# Side-chain swaps in a nanobody against a DUF6894 protein

A histidine sits on a loop of the target, offering both a ring to pack against and nitrogens for hydrogen bonds. The target is a DUF6894 domain-containing protein from Microvirga, and the binder is a nanobody.

Target sequence: MRCFFHLVSNHDEIIDNAGIEVQDLESAKAQAQTAIEELRAEIGTEAHDWSGWRLEIVCPLGTLLHSVQLTQSIH

Starting nanobody: QVQLVEYGGGSVQAGGYLRLSCVASGSVSRFAYVGWYRQAPGKERELVASIAGRDDIKYADSVKGRFTISRDNAKNTVYLQMNSLKPEDTAVYYCAAFELIGIITFYWGQGTQVTVSS

A model of the two together, with the target as the first chain:
């Protein structure tokens, strides 16, 4: 299945126009988690306040399948 | 394919100013994130200023009120205006960006030296 991974906030959206082929929704969720970890590792999501941003998994028809907050700290 | 190149580094006296530019080559419509980082000798790289999305701008506390980040999308260029420079601002300044193309793709510039003498 093809999934798109958009970065979305209340005031802006950054569209993934390419997407990737994944086996199922659980694989798409794993890819989303990997993308967040890479973002944190490369530019430090805590250094730039990504609060209010989320990574959304969307099908080709535009249906929201899953959403993950970029900041996951409970502390 | 995408390359970032920093311009505008150099040596100035304390209280001076510099304007850095980061020029992107390649075919990109808009970066999801652009930022300036700096690294002084013996220190870790630190965020200076960034733009996420259209207008989500952040500054390090140490540069607030003195530095201004801006972007000219028509020229694929990001600027850092540095005013009231201090010796503590001496570092190599790096431009960084990422885009969404099925996954997150990161780009880093080679860096430009800024030296502020008292």
């Amino acid at each position: 299945m093809r999934c798109f991974f958009h970065l979305v906030s209340n005031h802006d959206e950054i569209i993934d126009n390419a997407g990737i082929e994944v086996q199922d929704l659980e694989s798409a969720k794993a890819q989303a988690q990997t993308a967040i970890e890479e973002l944190r590792a490369e530019i430090g999501t805590e250094a730039h306040d990504w609060s209010g941003w989320r990574l959304e998994i969307v099908c080709p028809l535009g249906t929201l399948l899953h959403s993950v907050q970029l900041t996951q700290s409970i502390h | 394919q995408v390359q970032l190149v920093e311009y505008g580094g150099g040596s100035v006296q304390a209280g001076g100013y510099l304007r850095l530019s980061c020029v992107a080559s390649g075919s990109v419509s808009r970066f999801a994130y652009v930022g300036w980082y700096r690294q002084a000798p013996g220190k870790e790289r630190e965020l200076v200023a960034s733009i996420a999305g259209r207008d989500d701008i952040k500054y390090a506390d140490s540069v607030k009120g003195r530095f201004t980040i801006s972007r000219d999308n028509a020229k694929n260029t990001v600027y850092l205006q540095m005013n009231s420079l201090k010796p503590e601002d001496t570092a190599v300044y790096y431009c960084a960006a990422f885009e969404l193309i099925g996954i997150i793709t990161f780009y880093w510039g080679q860096g430009t030296q800024v030296t502020v003498s008292s």

Each swap's effect is inferred from a predicted complex, so structures and outcomes alike are computed, not measured. Numbering runs sequentially along each chain, not by an antibody scheme. Every trial alters the parent, the best nanobody so far.

## Isoleucine in place of Leu100, tyrosine in place of Ile104

With these CDR3 swaps, predicted binding drops. Leu100 lies against the target's His6, Leu7, Ile14 and Asp16, whereas isoleucine reaches only Leu55. Tyrosine loses Ile104's hold on target Ala35 and Leu39. Either loss could be responsible.

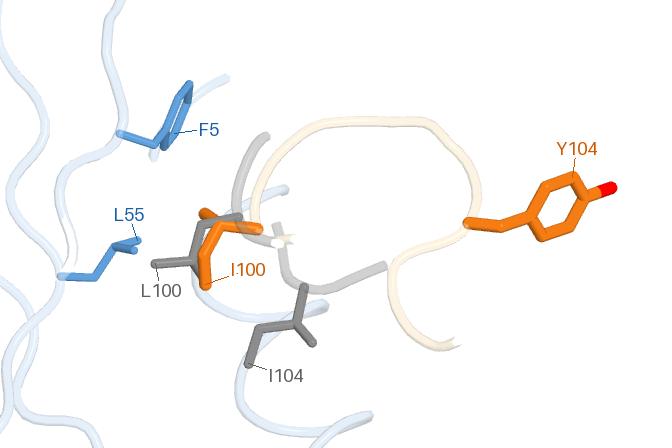
Ile100 and Tyr104 near target Phe5 and Leu55, with the parent overlaid on the new pose, old side chains gray, new ones orange and target residues blue. Dashes in these pictures mark polar contacts in a single prediction; a bond that most other predictions lack is treated as absent in the text.

## Arginine in place of Gly53

Should arginine replace this CDR2 glycine, recognition is expected to deteriorate sharply. Gly53 grazes target Asp12, Ile14 and Trp53, and the variant cannot be placed reliably. There may be no room for a long side chain.

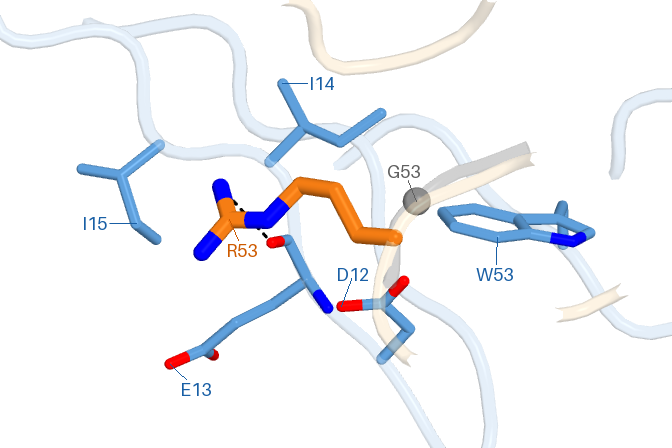
Arg53 with target Asp12, Glu13, Ile14, Ile15 and Trp53.

## Isoleucine in place of Val28

The Ile28 variant is predicted to bind about as well as the parent, which stays. Neither side chain at this CDR1 position makes lasting contact with the target.

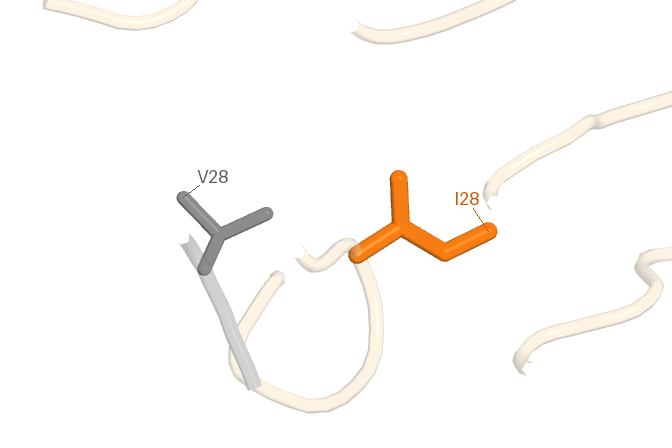
Ile28, with the parent overlaid on the new pose and no target residue near enough to draw.

## Isoleucine in place of Phe98

Bearing Ile98 in CDR3, the nanobody binds with roughly unchanged modelled strength, and Phe98 stays. Isoleucine keeps target Leu39 and Ile43 but gives up Leu7 and Trp50, suggesting that a smaller hydrophobic group can suffice.

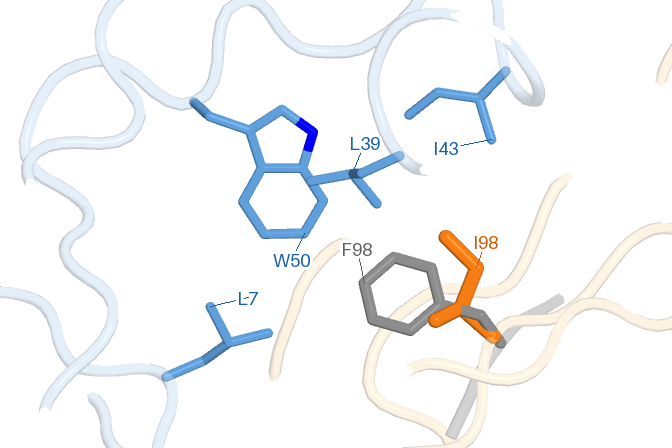
Ile98 with target Leu7, Leu39, Ile43 and Trp50.

## Isoleucine in place of Ala52, leucine in place of Ile103

These swaps are predicted to leave the nanobody binding more tightly, and both carry forward. Ile52 keeps alanine's contacts with target His48 and Trp50 and adds Trp53. Leu103 rests on target Ile20, which isoleucine only brushed, and binder Asp56 gains a hydrogen bond to target His48. Fuller hydrophobic packing plausibly helps, though neither swap is tested alone.

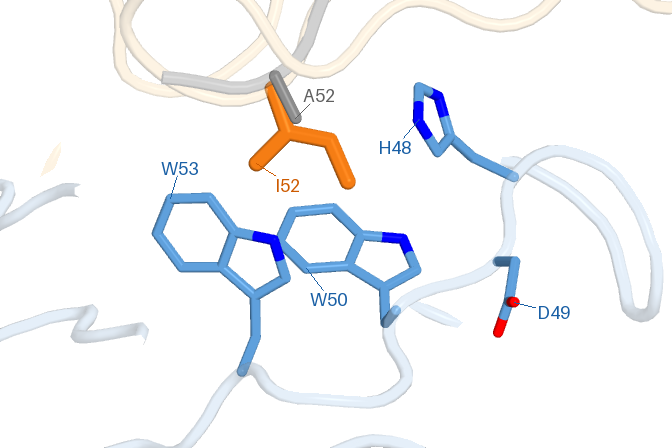
Ile52 with target His48, Asp49, Trp50 and Trp53.

## Arginine in place of Leu100, phenylalanine in place of Leu103

With Arg100 and Phe103, computed binding falls. Arginine could in principle pair with target Asp16, but only skims it and forfeits leucine's packing. Phenylalanine likewise loosens the contact with target Ile20, so the cost cannot be assigned to either.

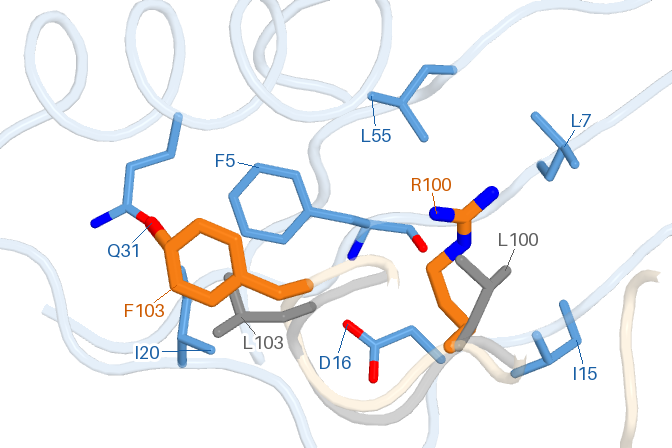
Arg100 and Phe103 with target Phe5, Leu7, Ile15, Asp16, Ile20, Gln31 and Leu55.

## Serine in place of Arg30

Should serine take this CDR1 position, recognition is predicted to worsen. Arg30 forms a salt bridge with target Asp12 in the starting design, but has no stable contact in this parent, and serine makes none. The effect may be indirect: binder Leu47 leaves target Ala47, and binder Asp56 loses its hydrogen bonds to target His48.

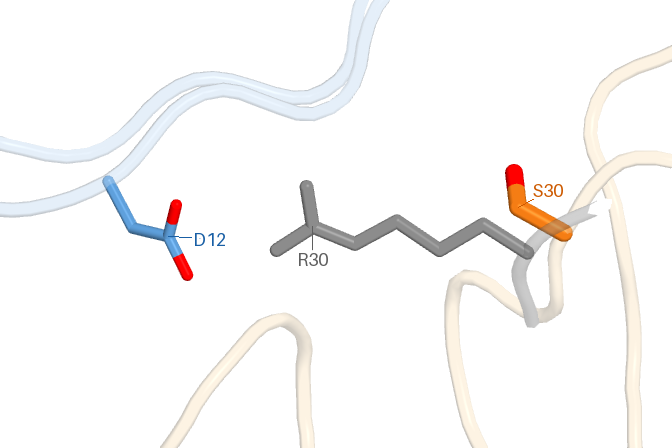
Ser30 with target Asp12.

## Glutamate in place of Lys58

The Glu58 variant is modelled as about equal to the parent, which stays. Lysine lies against target Ala47 and His48. Glutamate meets target His48 and Asp49, hydrogen bonding to the latter's backbone. Repulsion between the two acids may offset that bond.

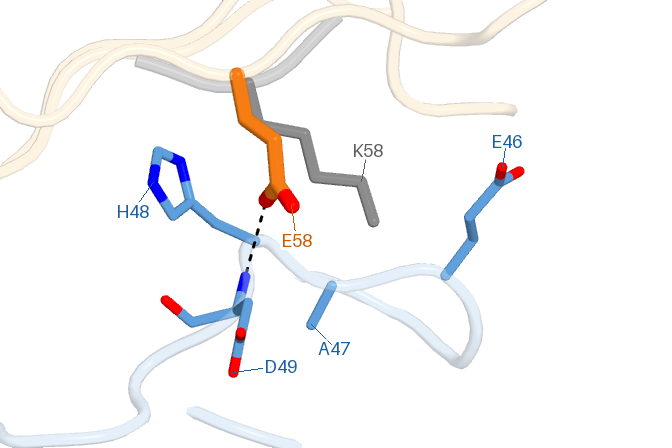
Glu58 with target Glu46, Ala47, His48 and Asp49.

## Valine in place of Ala32

Bearing Val32, the nanobody is expected to bind less strongly. Valine retains target Ile14 and adds Leu7, but CDR2 loses hydrogen bonds to target His48 and packing on Ala47. Extra bulk in CDR1 may shift the neighbouring loop.

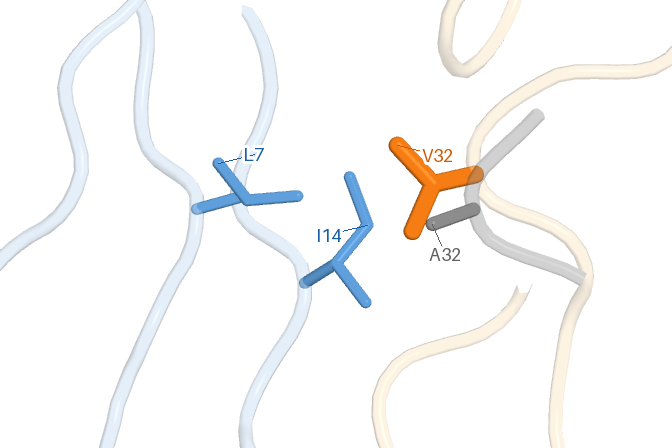
Val32 with target Leu7 and Ile14.

## Alanine in place of Ile101

Alanine here leaves predicted binding about as tight, and the swap is not kept. Both residues only brush target Asp16 and Ala18, so the larger side chain seems to contribute little.

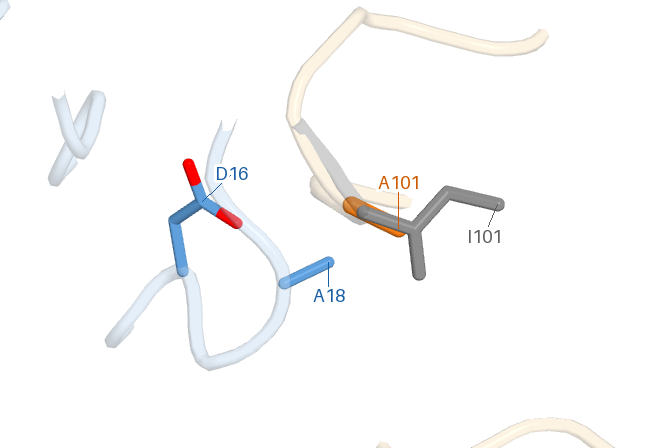
Ala101 with target Asp16 and Ala18.

## Lysine in place of Gly102

With Lys102, modelled binding rises greatly, and the variant becomes the parent. Glycine's backbone hydrogen bond to target Asp16 disappears, and lysine merely grazes target Ile20. However, binder Leu103 moves from Ile20 to target Phe5 and Gln31, and binder Phe98 regains contact with target Ile43. The benefit probably comes from a resettled CDR3, since lysine forms no salt bridge.

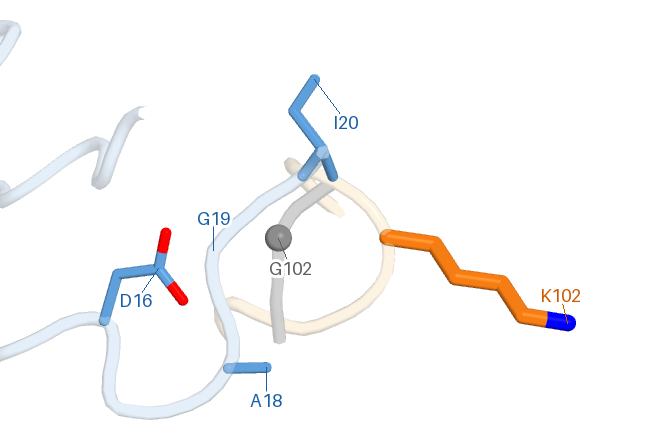
Lys102 with target Asp16, Ala18, Gly19 and Ile20.

## Tyrosine in place of Ala32

Should tyrosine replace Ala32, predicted recognition deteriorates severely. Contact with target Ile14 survives, but binder Tyr33 loses target Trp50, and binder Tyr37 and Phe98 stop packing against target Ile43. As with valine, a larger residue appears to disturb the fit elsewhere.

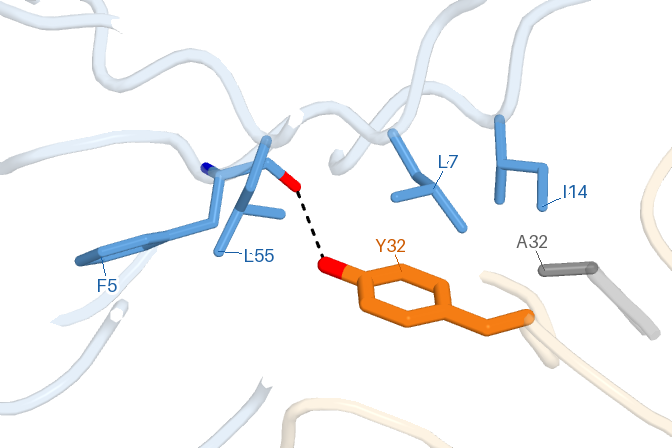
Tyr32 with target Phe5, Leu7, Ile14 and Leu55.

## Tyrosine in place of Phe98

The Tyr98 variant is predicted to be a far worse binder than the parent. Its ring keeps target Leu7 and Leu39 but loses Ile43 and Trp50. Since isoleucine is tolerated in an earlier parent, the likely problem is fitting a polar hydroxyl into a hydrophobic patch.

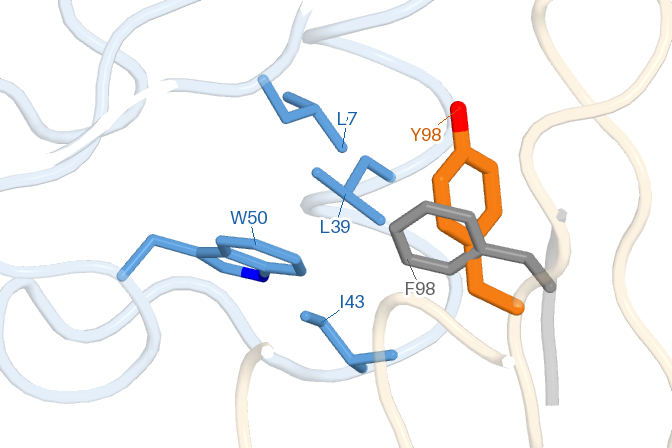
Tyr98 with target Leu7, Leu39, Ile43 and Trp50.

## Glutamine in place of Tyr33, methionine in place of Asp56

Bearing both swaps, the nanobody is expected to bind far less strongly, and no dependable arrangement emerges. In the parent, Tyr33 lies against target Ile43 and Trp50, while Asp56 hydrogen bonds to target Trp53. Removing the ring, the carboxylate or both could explain the result.

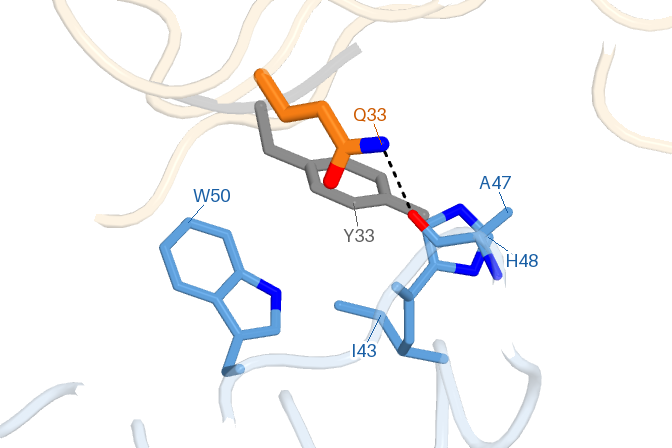
Gln33 with target Ile43, Ala47, His48 and Trp50.

## Tyrosine in place of Phe106

Tyrosine here is predicted to leave the nanobody binding much less tightly. Phe106 spans Glu38, Leu39, Glu42 and Ile43 on the target's helix. Tyrosine retains only Glu42, and binder Phe98 loses target Ile43. The added hydroxyl may be hard to accommodate against this helix.

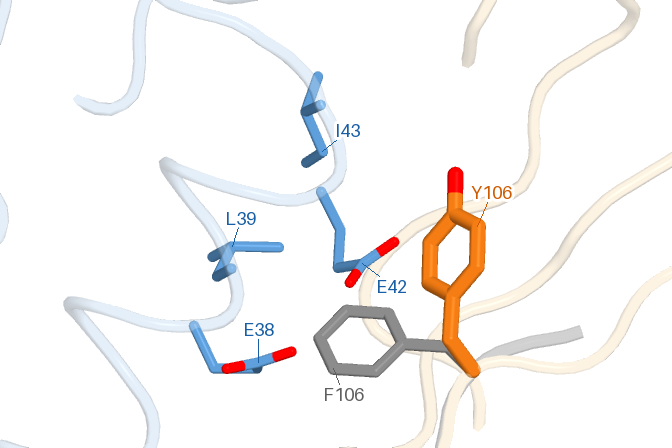
Tyr106 with target Glu38, Leu39, Glu42 and Ile43.

## Glutamate in place of Lys58, valine in place of Phe106

With Glu58 and Val106, computed binding rises, and both are kept. Glutamate again bonds to the backbone of target Asp49, and binder Leu103 adds target Ile20 and Ala32. Valine, like tyrosine, retains only target Glu42, so contacts at position 106 do not explain the opposite outcomes. A smaller residue may let CDR3 settle. Still, glutamate's neutral result comes from an earlier parent, so valine cannot take sole credit.

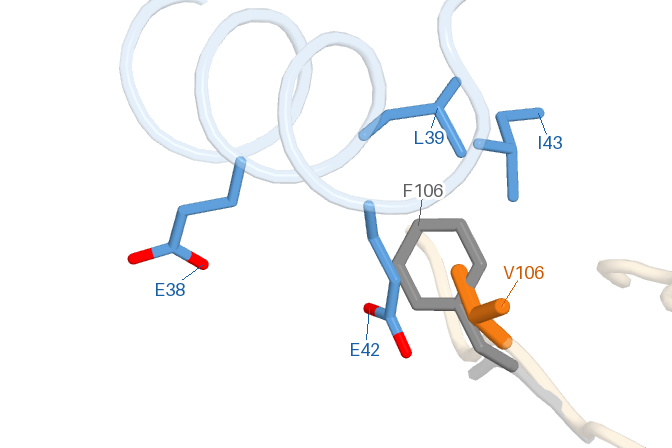
Val106 with target Glu38, Leu39, Glu42 and Ile43.

## What the target wants from a binder

The best design carries Ile52, Glu58, Lys102, Leu103 and Val106, and is predicted to bind far better than the starting nanobody.

Final sequence: QVQLVEYGGGSVQAGGYLRLSCVASGSVSRFAYVGWYRQAPGKERELVASIIGRDDIEYADSVKGRFTISRDNAKNTVYLQMNSLKPEDTAVYYCAAFELIKLITVYWGQGTQVTVSS

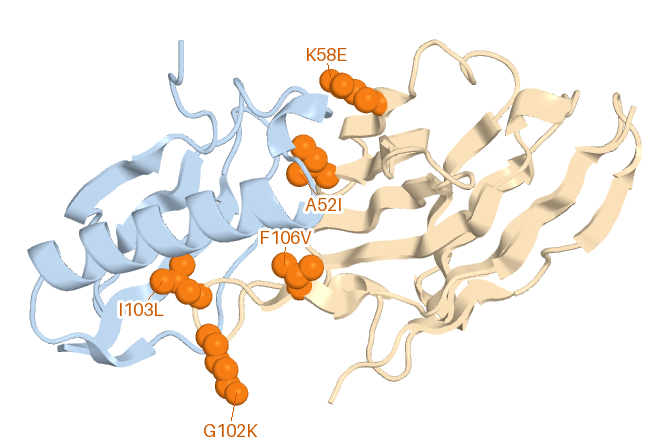
The final complex, with the target pale blue, the binder pale orange and side chains that differ from the start as orange spheres.

The predictions favor nonpolar CDR3 side chains against the target's helix and strands. Binder Phe98 covers target Leu7, Leu39, Ile43 and the nearby Trp50. Binder Leu100 meets target His6 and Ile14, while Leu103 and Ile104 extend the packing over target Phe5, Ile20 and Ala35. Lysine is preferred to glycine at binder position 102, and valine suits 106 when paired with Glu58.

Around the target loop bearing His48, Trp50 and Trp53, the favored design combines packing from binder Tyr33 and Ile52 with hydrogen bonds from Ser50 and Asp56.

The predictions favor keeping binder Ala32 and Gly53 small, retaining Arg30, and avoiding tyrosine at 98 and 106. A new local contact is no guarantee of improvement, because the same swap can loosen the interface elsewhere.